# Fitting a helical minibinder to peptidase M15

A loop tryptophan, with its broad indole ring, is the most distinctive residue of this site on peptidase M15 from Eubacterium. The site also includes two consecutive tyrosines and strands bearing both polar and nonpolar side chains.

Target sequence: MGGLRKKTEYRCDCPGYCDGWPCAMEPELLEKIEALRCYFGRPVIITSGVRCEARNEEVGGVNWSFHKRGCAADLYCPGVGVGDLAARAKDCGLNILPYYSSGYIHVEIIP

Starting minibinder, 85 residues: QNPAVRRALGLLRRARILFRRYSRLLEQGRPVSDEIVYKRIQEIADKIMAIPGVSKRLKRRIMKEIYALQTSFNDVLGKFHKANQ

All structures here are predicted, and the outcomes are computed from them rather than measured. Each variant is compared with the template, the best design up to that point.

## 1. D46S

Problem: What does D46S do in the binder's second helix?

Solution: Predicted affinity rises, and this variant becomes the template. Like the aspartate, Ser46 lies against target Val62 and Trp64 and hydrogen-bonds to the Trp64 backbone. Contact with target Asn63 goes, as does binder Gln70's bond to target Asn95. A small, neutral side chain may be easier to bury against this loop.

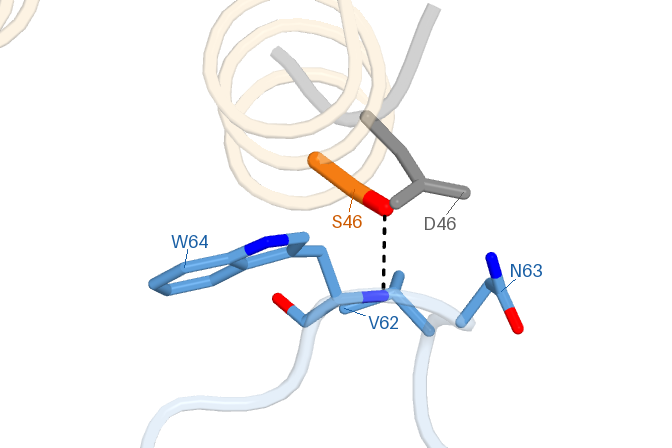
D46S, with the old side chain gray, the new one orange, and target Val62, Asn63 and Trp64 blue. Dashes in these pictures mark polar contacts in a single prediction; the text goes by what most predictions agree on, which may be fewer bonds.

## 2. D34W

Problem: How does D34W, at the start of that helix, fare?

Solution: It ranks far worse. Asp34 hydrogen-bonds to the target backbone at Tyr100 and Ser101, and to the Ser101 side chain. Tryptophan rests against target Tyr99 and Tyr100 without those bonds, and binder Glu35 loses its bond to target Ser102. Aromatic contact apparently cannot replace this polar network.

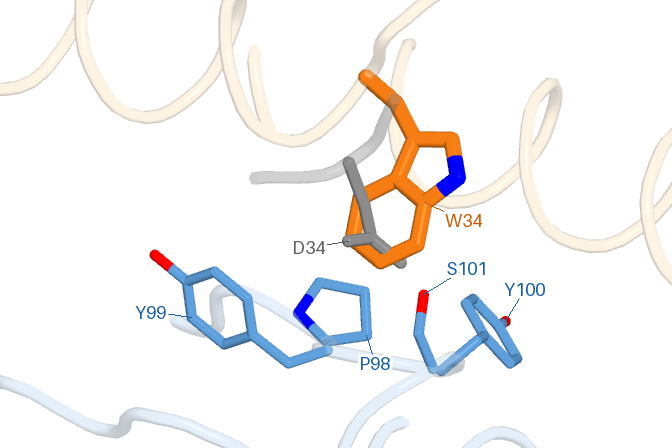
D34W beside target Tyr99, Tyr100 and Ser101.

## 3. E35F

Problem: What about E35F, one position along?

Solution: Predicted affinity holds steady. Glu35 contacts target Tyr99 and hydrogen-bonds to Ser102, whereas phenylalanine only grazes Tyr99. The glutamate's contacts seem dispensable, but the template stays.

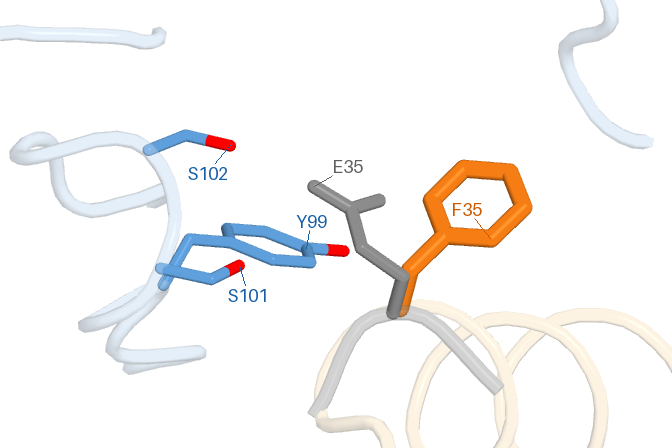
E35F near target Tyr99, Ser101 and Ser102.

## 4. K56I

Problem: What follows from K56I in the binder's third helix?

Solution: The ranking hardly moves. Lys56 only brushes target Pro111, and isoleucine makes no lasting contact, so there is probably little to lose.

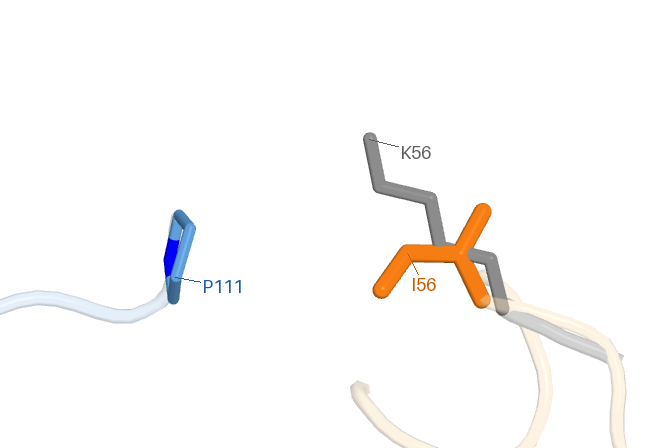
K56I with target Pro111.

## 5. Y38M + M49L

Problem: How does the second helix take Y38M + M49L?

Solution: The modelled interface deteriorates sharply. In the template, Tyr38 covers target Leu97, Pro98 and Tyr99, while binder Met49 meets target Trp64. The variant cannot be placed reliably on the target. Lost packing is a plausible cause, but neither replacement can be blamed alone.

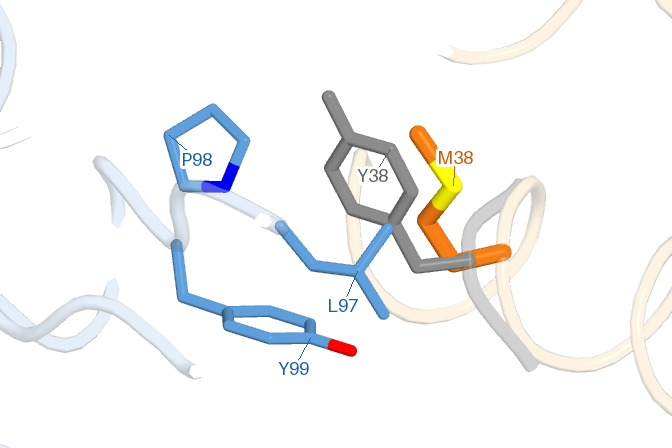
Y38M beside target Leu97, Pro98 and Tyr99.

## 6. L77W

Problem: What is the effect of L77W, late in the third helix?

Solution: Predicted affinity falls steeply. Leu77 sits against target Tyr100, and tryptophan may be too bulky for that spot. With the variant's position uncertain, its contacts cannot confirm this.

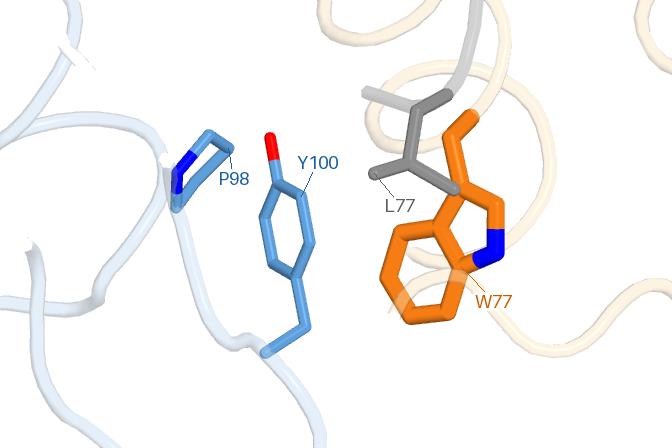
L77W near target Pro98 and Tyr100.

## 7. D34R + Y67V

Problem: What happens with D34R + Y67V, one replacement in each contacting helix?

Solution: The predicted effect is strongly negative, and no dependable binding arrangement emerges. Arginine reverses the charge of the hydrogen-bonding Asp34. Valine removes a tyrosine that touches target Asn95, Glu108 and Ile110 and hydrogen-bonds to Glu108. Either change, or both, could be responsible.

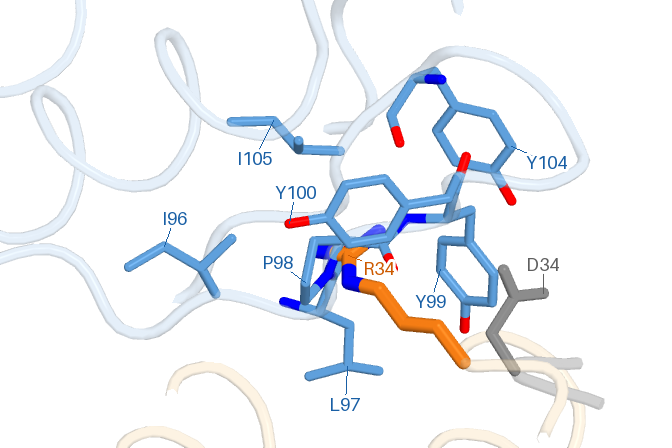
D34R, laid onto the earlier design's pose, near target Pro98, Tyr99 and Tyr100.

## 8. Y38L + Y67R

Problem: How does Y38L + Y67R compare with the template?

Solution: It ranks much worse, with no trustworthy placement. The binder gives up one ring over target Leu97 to Tyr99 and another beside target Asn95, Glu108 and Ile110. These surfaces may prefer flat aromatic partners, though the two effects cannot be separated.

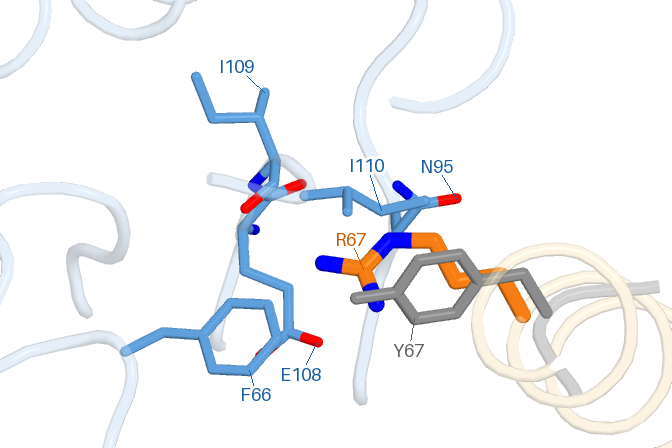
Y67R, overlaid on the earlier design's pose, near target Asn95, Glu108 and Ile110.

## 9. Q42W

Problem: What does Q42W do midway along the second helix?

Solution: Predicted affinity falls sharply. Tryptophan keeps glutamine's contacts with target Val62 and Leu97 and reaches Glu108, while binder Met63 meets target Trp64. However, binder Lys39 and Ser46 lose their bonds to the backbone of target Gly60 and Trp64, and Ser46 leaves Val62. The large ring probably disturbs the fit along this loop.

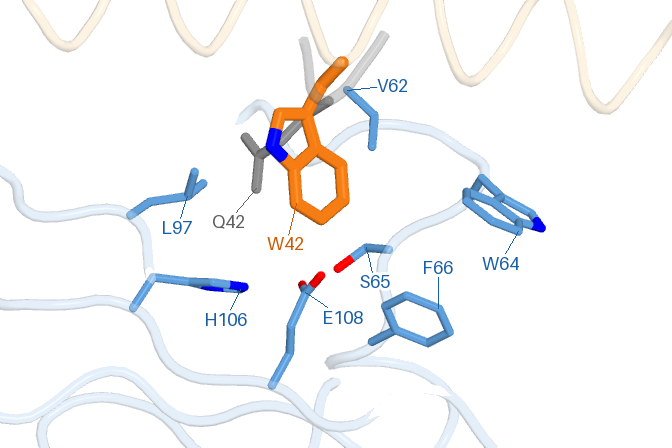
Q42W among target Val62, Trp64, Leu97 and Glu108.

## 10. Q42M

Problem: And Q42M, with a flexible, nonpolar side chain?

Solution: The modelled interface deteriorates greatly. Methionine touches target Val62 but misses Leu97. Binder Arg60 and Met63 leave target Ile110, and Arg60 loses its bond to the target's Pro111 backbone. These losses appear to outweigh binder Gln70's restored bond to target Asn95.

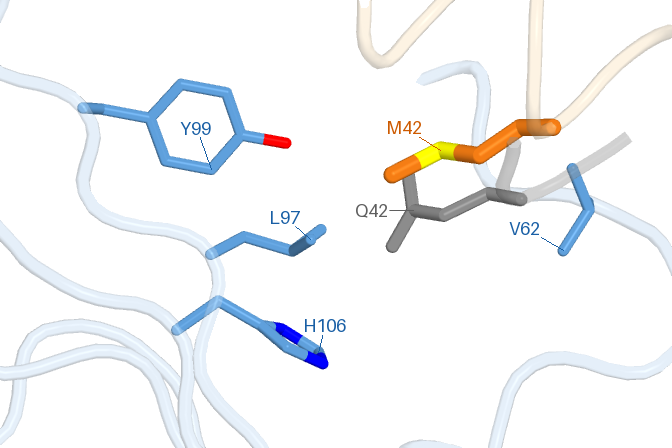
Q42M near target Val62, Leu97, Tyr99 and His106.

## 11. Y38F + A45K

Problem: What comes of Y38F + A45K, both in the second helix?

Solution: The modelled interface improves, and both replacements join D46S in the template. Phe38 preserves the packing on target Leu97, Pro98 and Tyr99. Where alanine had no stable contact, Lys45 forms a salt bridge with target Glu108. Binder Met63 gains target Phe66, while binder Tyr67 loses target Ile110. The charge pair may explain the gain, but this variant alone cannot establish that.

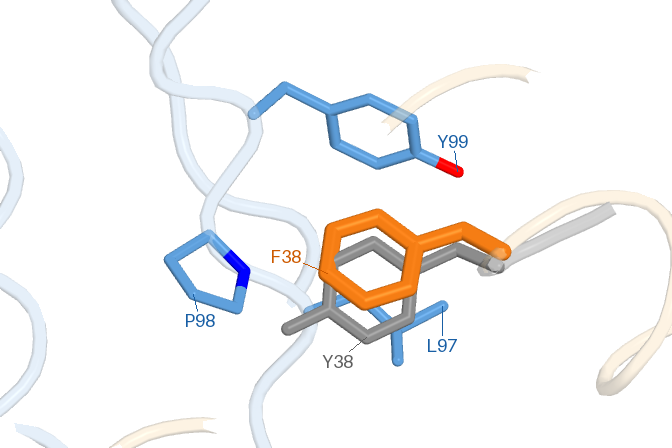
Y38F against target Leu97, Pro98 and Tyr99.

## 12. G78F

Problem: How does the third helix respond to G78F?

Solution: The predicted effect is neutral, and glycine stays. Gly78 skims target Tyr100, whereas phenylalanine reaches target Gly83. Binder Gln70 loses its bond to the target's Ile96 backbone, perhaps offsetting the added contact.

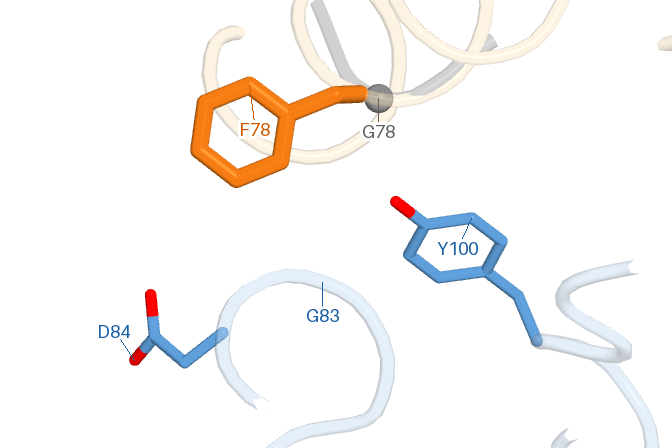
G78F with target Gly83, Asp84 and Tyr100.

## 13. K56R

Problem: Does K56R, which keeps the positive charge, alter the ranking?

Solution: It ranks about the same. Arginine turns lysine's glancing contact with target Pro111 into a backbone hydrogen bond. At the interface's edge, competition from water may make such a bond worth little.

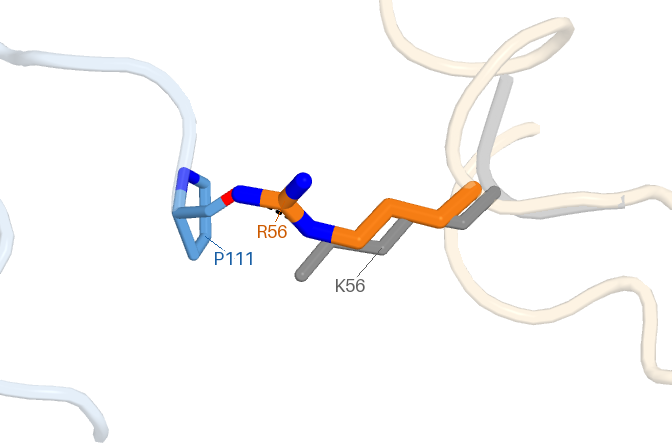
K56R beside target Pro111.

## 14. Q42L

Problem: How does Q42L, with a branched, nonpolar side chain, fare?

Solution: Predicted affinity is essentially unchanged, and glutamine stays. Leucine keeps the contacts with target Val62 and Leu97, although binder Gln70 loses its bond to the target's Ile96 backbone. Touching both residues without great bulk may matter more here than polarity.

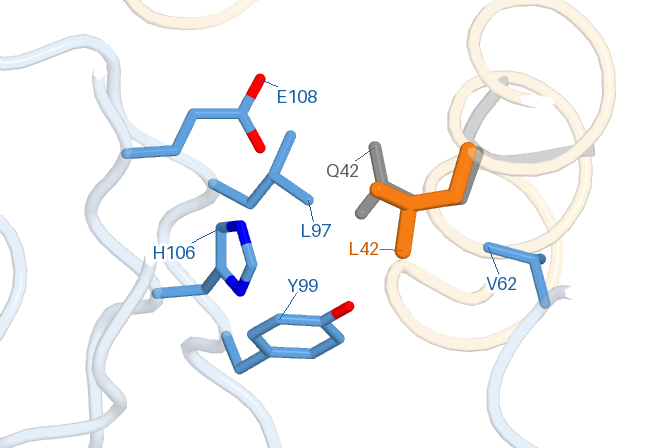
Q42L among target Val62, Leu97, His106 and Glu108.

## 15. F38Y

Problem: What happens when F38Y restores the original tyrosine?

Solution: The variant ranks level with the template, which keeps Phe38. Either ring covers target Leu97, Pro98 and Tyr99, and binder Tyr67 regains target Ile110. The hydroxyl seems unimportant, pointing to A45K as the source of the gain in variant 11.

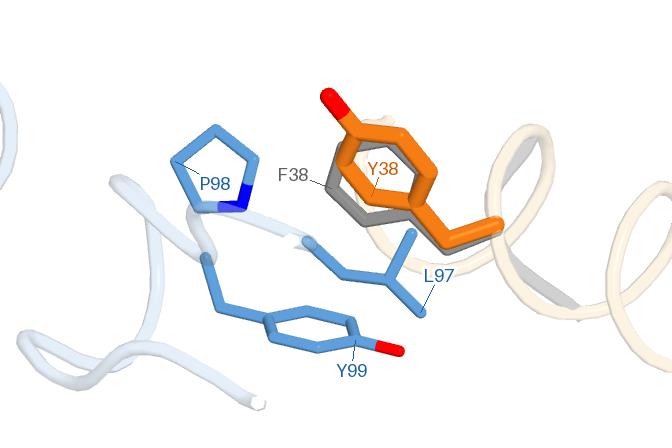
F38Y beside target Leu97, Pro98 and Tyr99.

## 16. Q42R

Problem: What does a positive charge do in Q42R?

Solution: Predicted affinity falls. Arginine keeps target Val62 but loses Leu97, and binder Lys45's salt bridge breaks, possibly because the two positive charges repel. Binder Lys39 and Ser46 also let go of target Gly60 and Val62, respectively. New contacts, from binder Lys45 and Ser46 to target Trp64 and from binder Lys64 to target Ile110, apparently do not compensate.

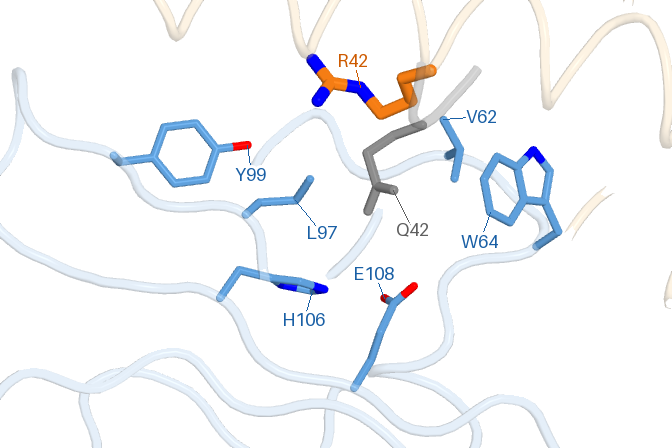
Q42R near target Val62, Trp64, Leu97 and Glu108.

## 17. S33N + I48V

Problem: What results from S33N + I48V, in a binder loop and the second helix?

Solution: The modelled interface is about as good as before. Neither position steadily touches the target, before or after, and a new contact between binder Ala50 and target Trp64 brings no evident benefit.

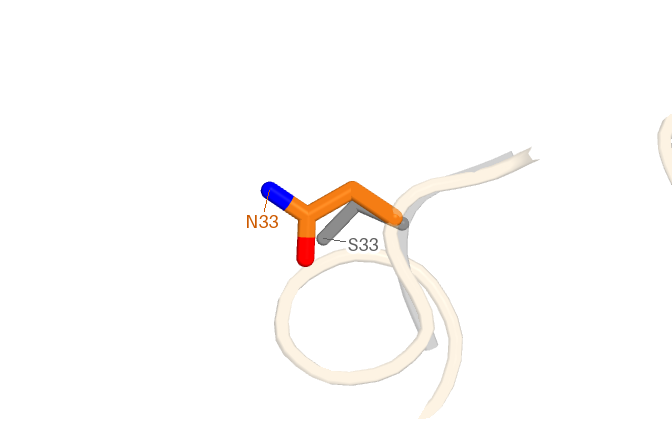
S33N, with no target residue close enough to be drawn.

## 18. A50S

Problem: What does A50S do by adding a hydroxyl to the second helix?

Solution: Predicted affinity stays much the same. Alanine grazes target Trp64, and serine grazes both Asn63 and Trp64, probably too lightly to matter.

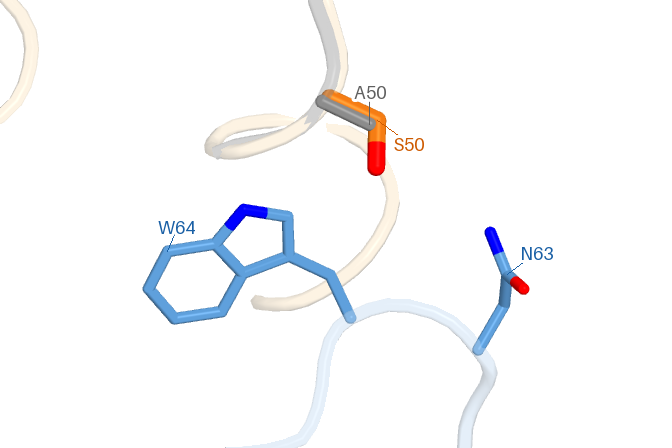
A50S near target Asn63 and Trp64.

## 19. H81Y

Problem: How does H81Y, near the binder's C-terminus, compare?

Solution: It ranks about equally, so histidine stays. Both side chains rest against target Tyr100, suggesting that either ring serves.

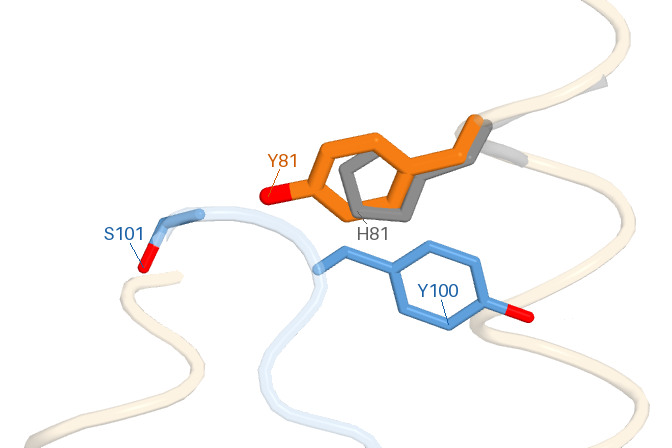
H81Y beside target Tyr100 and Ser101.

## The resulting design

The best design is variant 11, carrying Y38F + A45K + D46S. It ranks far better than the start, and its interface is predicted with confidence.

Final sequence: QNPAVRRALGLLRRARILFRRYSRLLEQGRPVSDEIVFKRIQEIKSKIMAIPGVSKRLKRRIMKEIYALQTSFNDVLGKFHKANQ

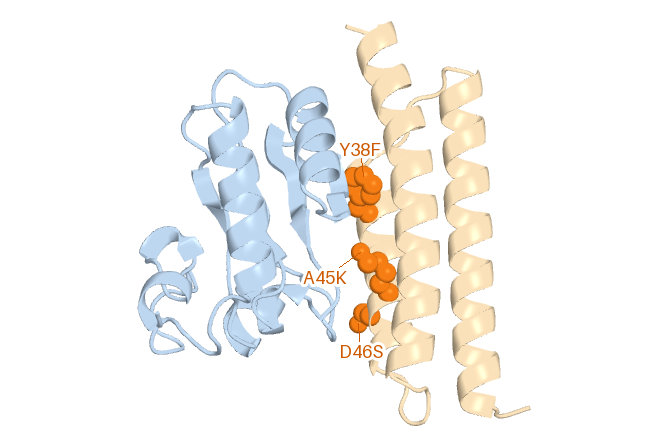
The final complex, with the target pale blue, the binder pale orange and the side chains that differ from the start as orange spheres.

## What this target wants from a binder

The predictions favor a second helix that mixes polar anchors with close packing. Binder Asp34 supplies hydrogen-bond acceptors for target Tyr100 and Ser101, and phenylalanine or tyrosine at binder position 38 covers target Leu97 to Tyr99. Glutamine or leucine at position 42 spans target Val62 and Leu97. Binder Lys45 pairs with target Glu108, and the small, neutral Ser46 bonds to the target's Trp64 backbone.

On the third helix, they favor keeping Leu77 against target Tyr100. Binder Tyr67, like Met49 on the second helix, is prudent to retain, although both are changed only alongside other replacements. Binder Gln70 and Asn74 bond to the target's Ile96 backbone but remain untested. Binder positions 33, 35, 48, 50, 56, 78 and 81 tolerate the replacements tried, without gain.

The predictions argue against tryptophan at binder positions 34, 42 and 77, methionine or arginine at 42, and the paired replacements that remove the ring at 38 or 67. An added contact is most promising when it leaves the existing backbone hydrogen bonds intact.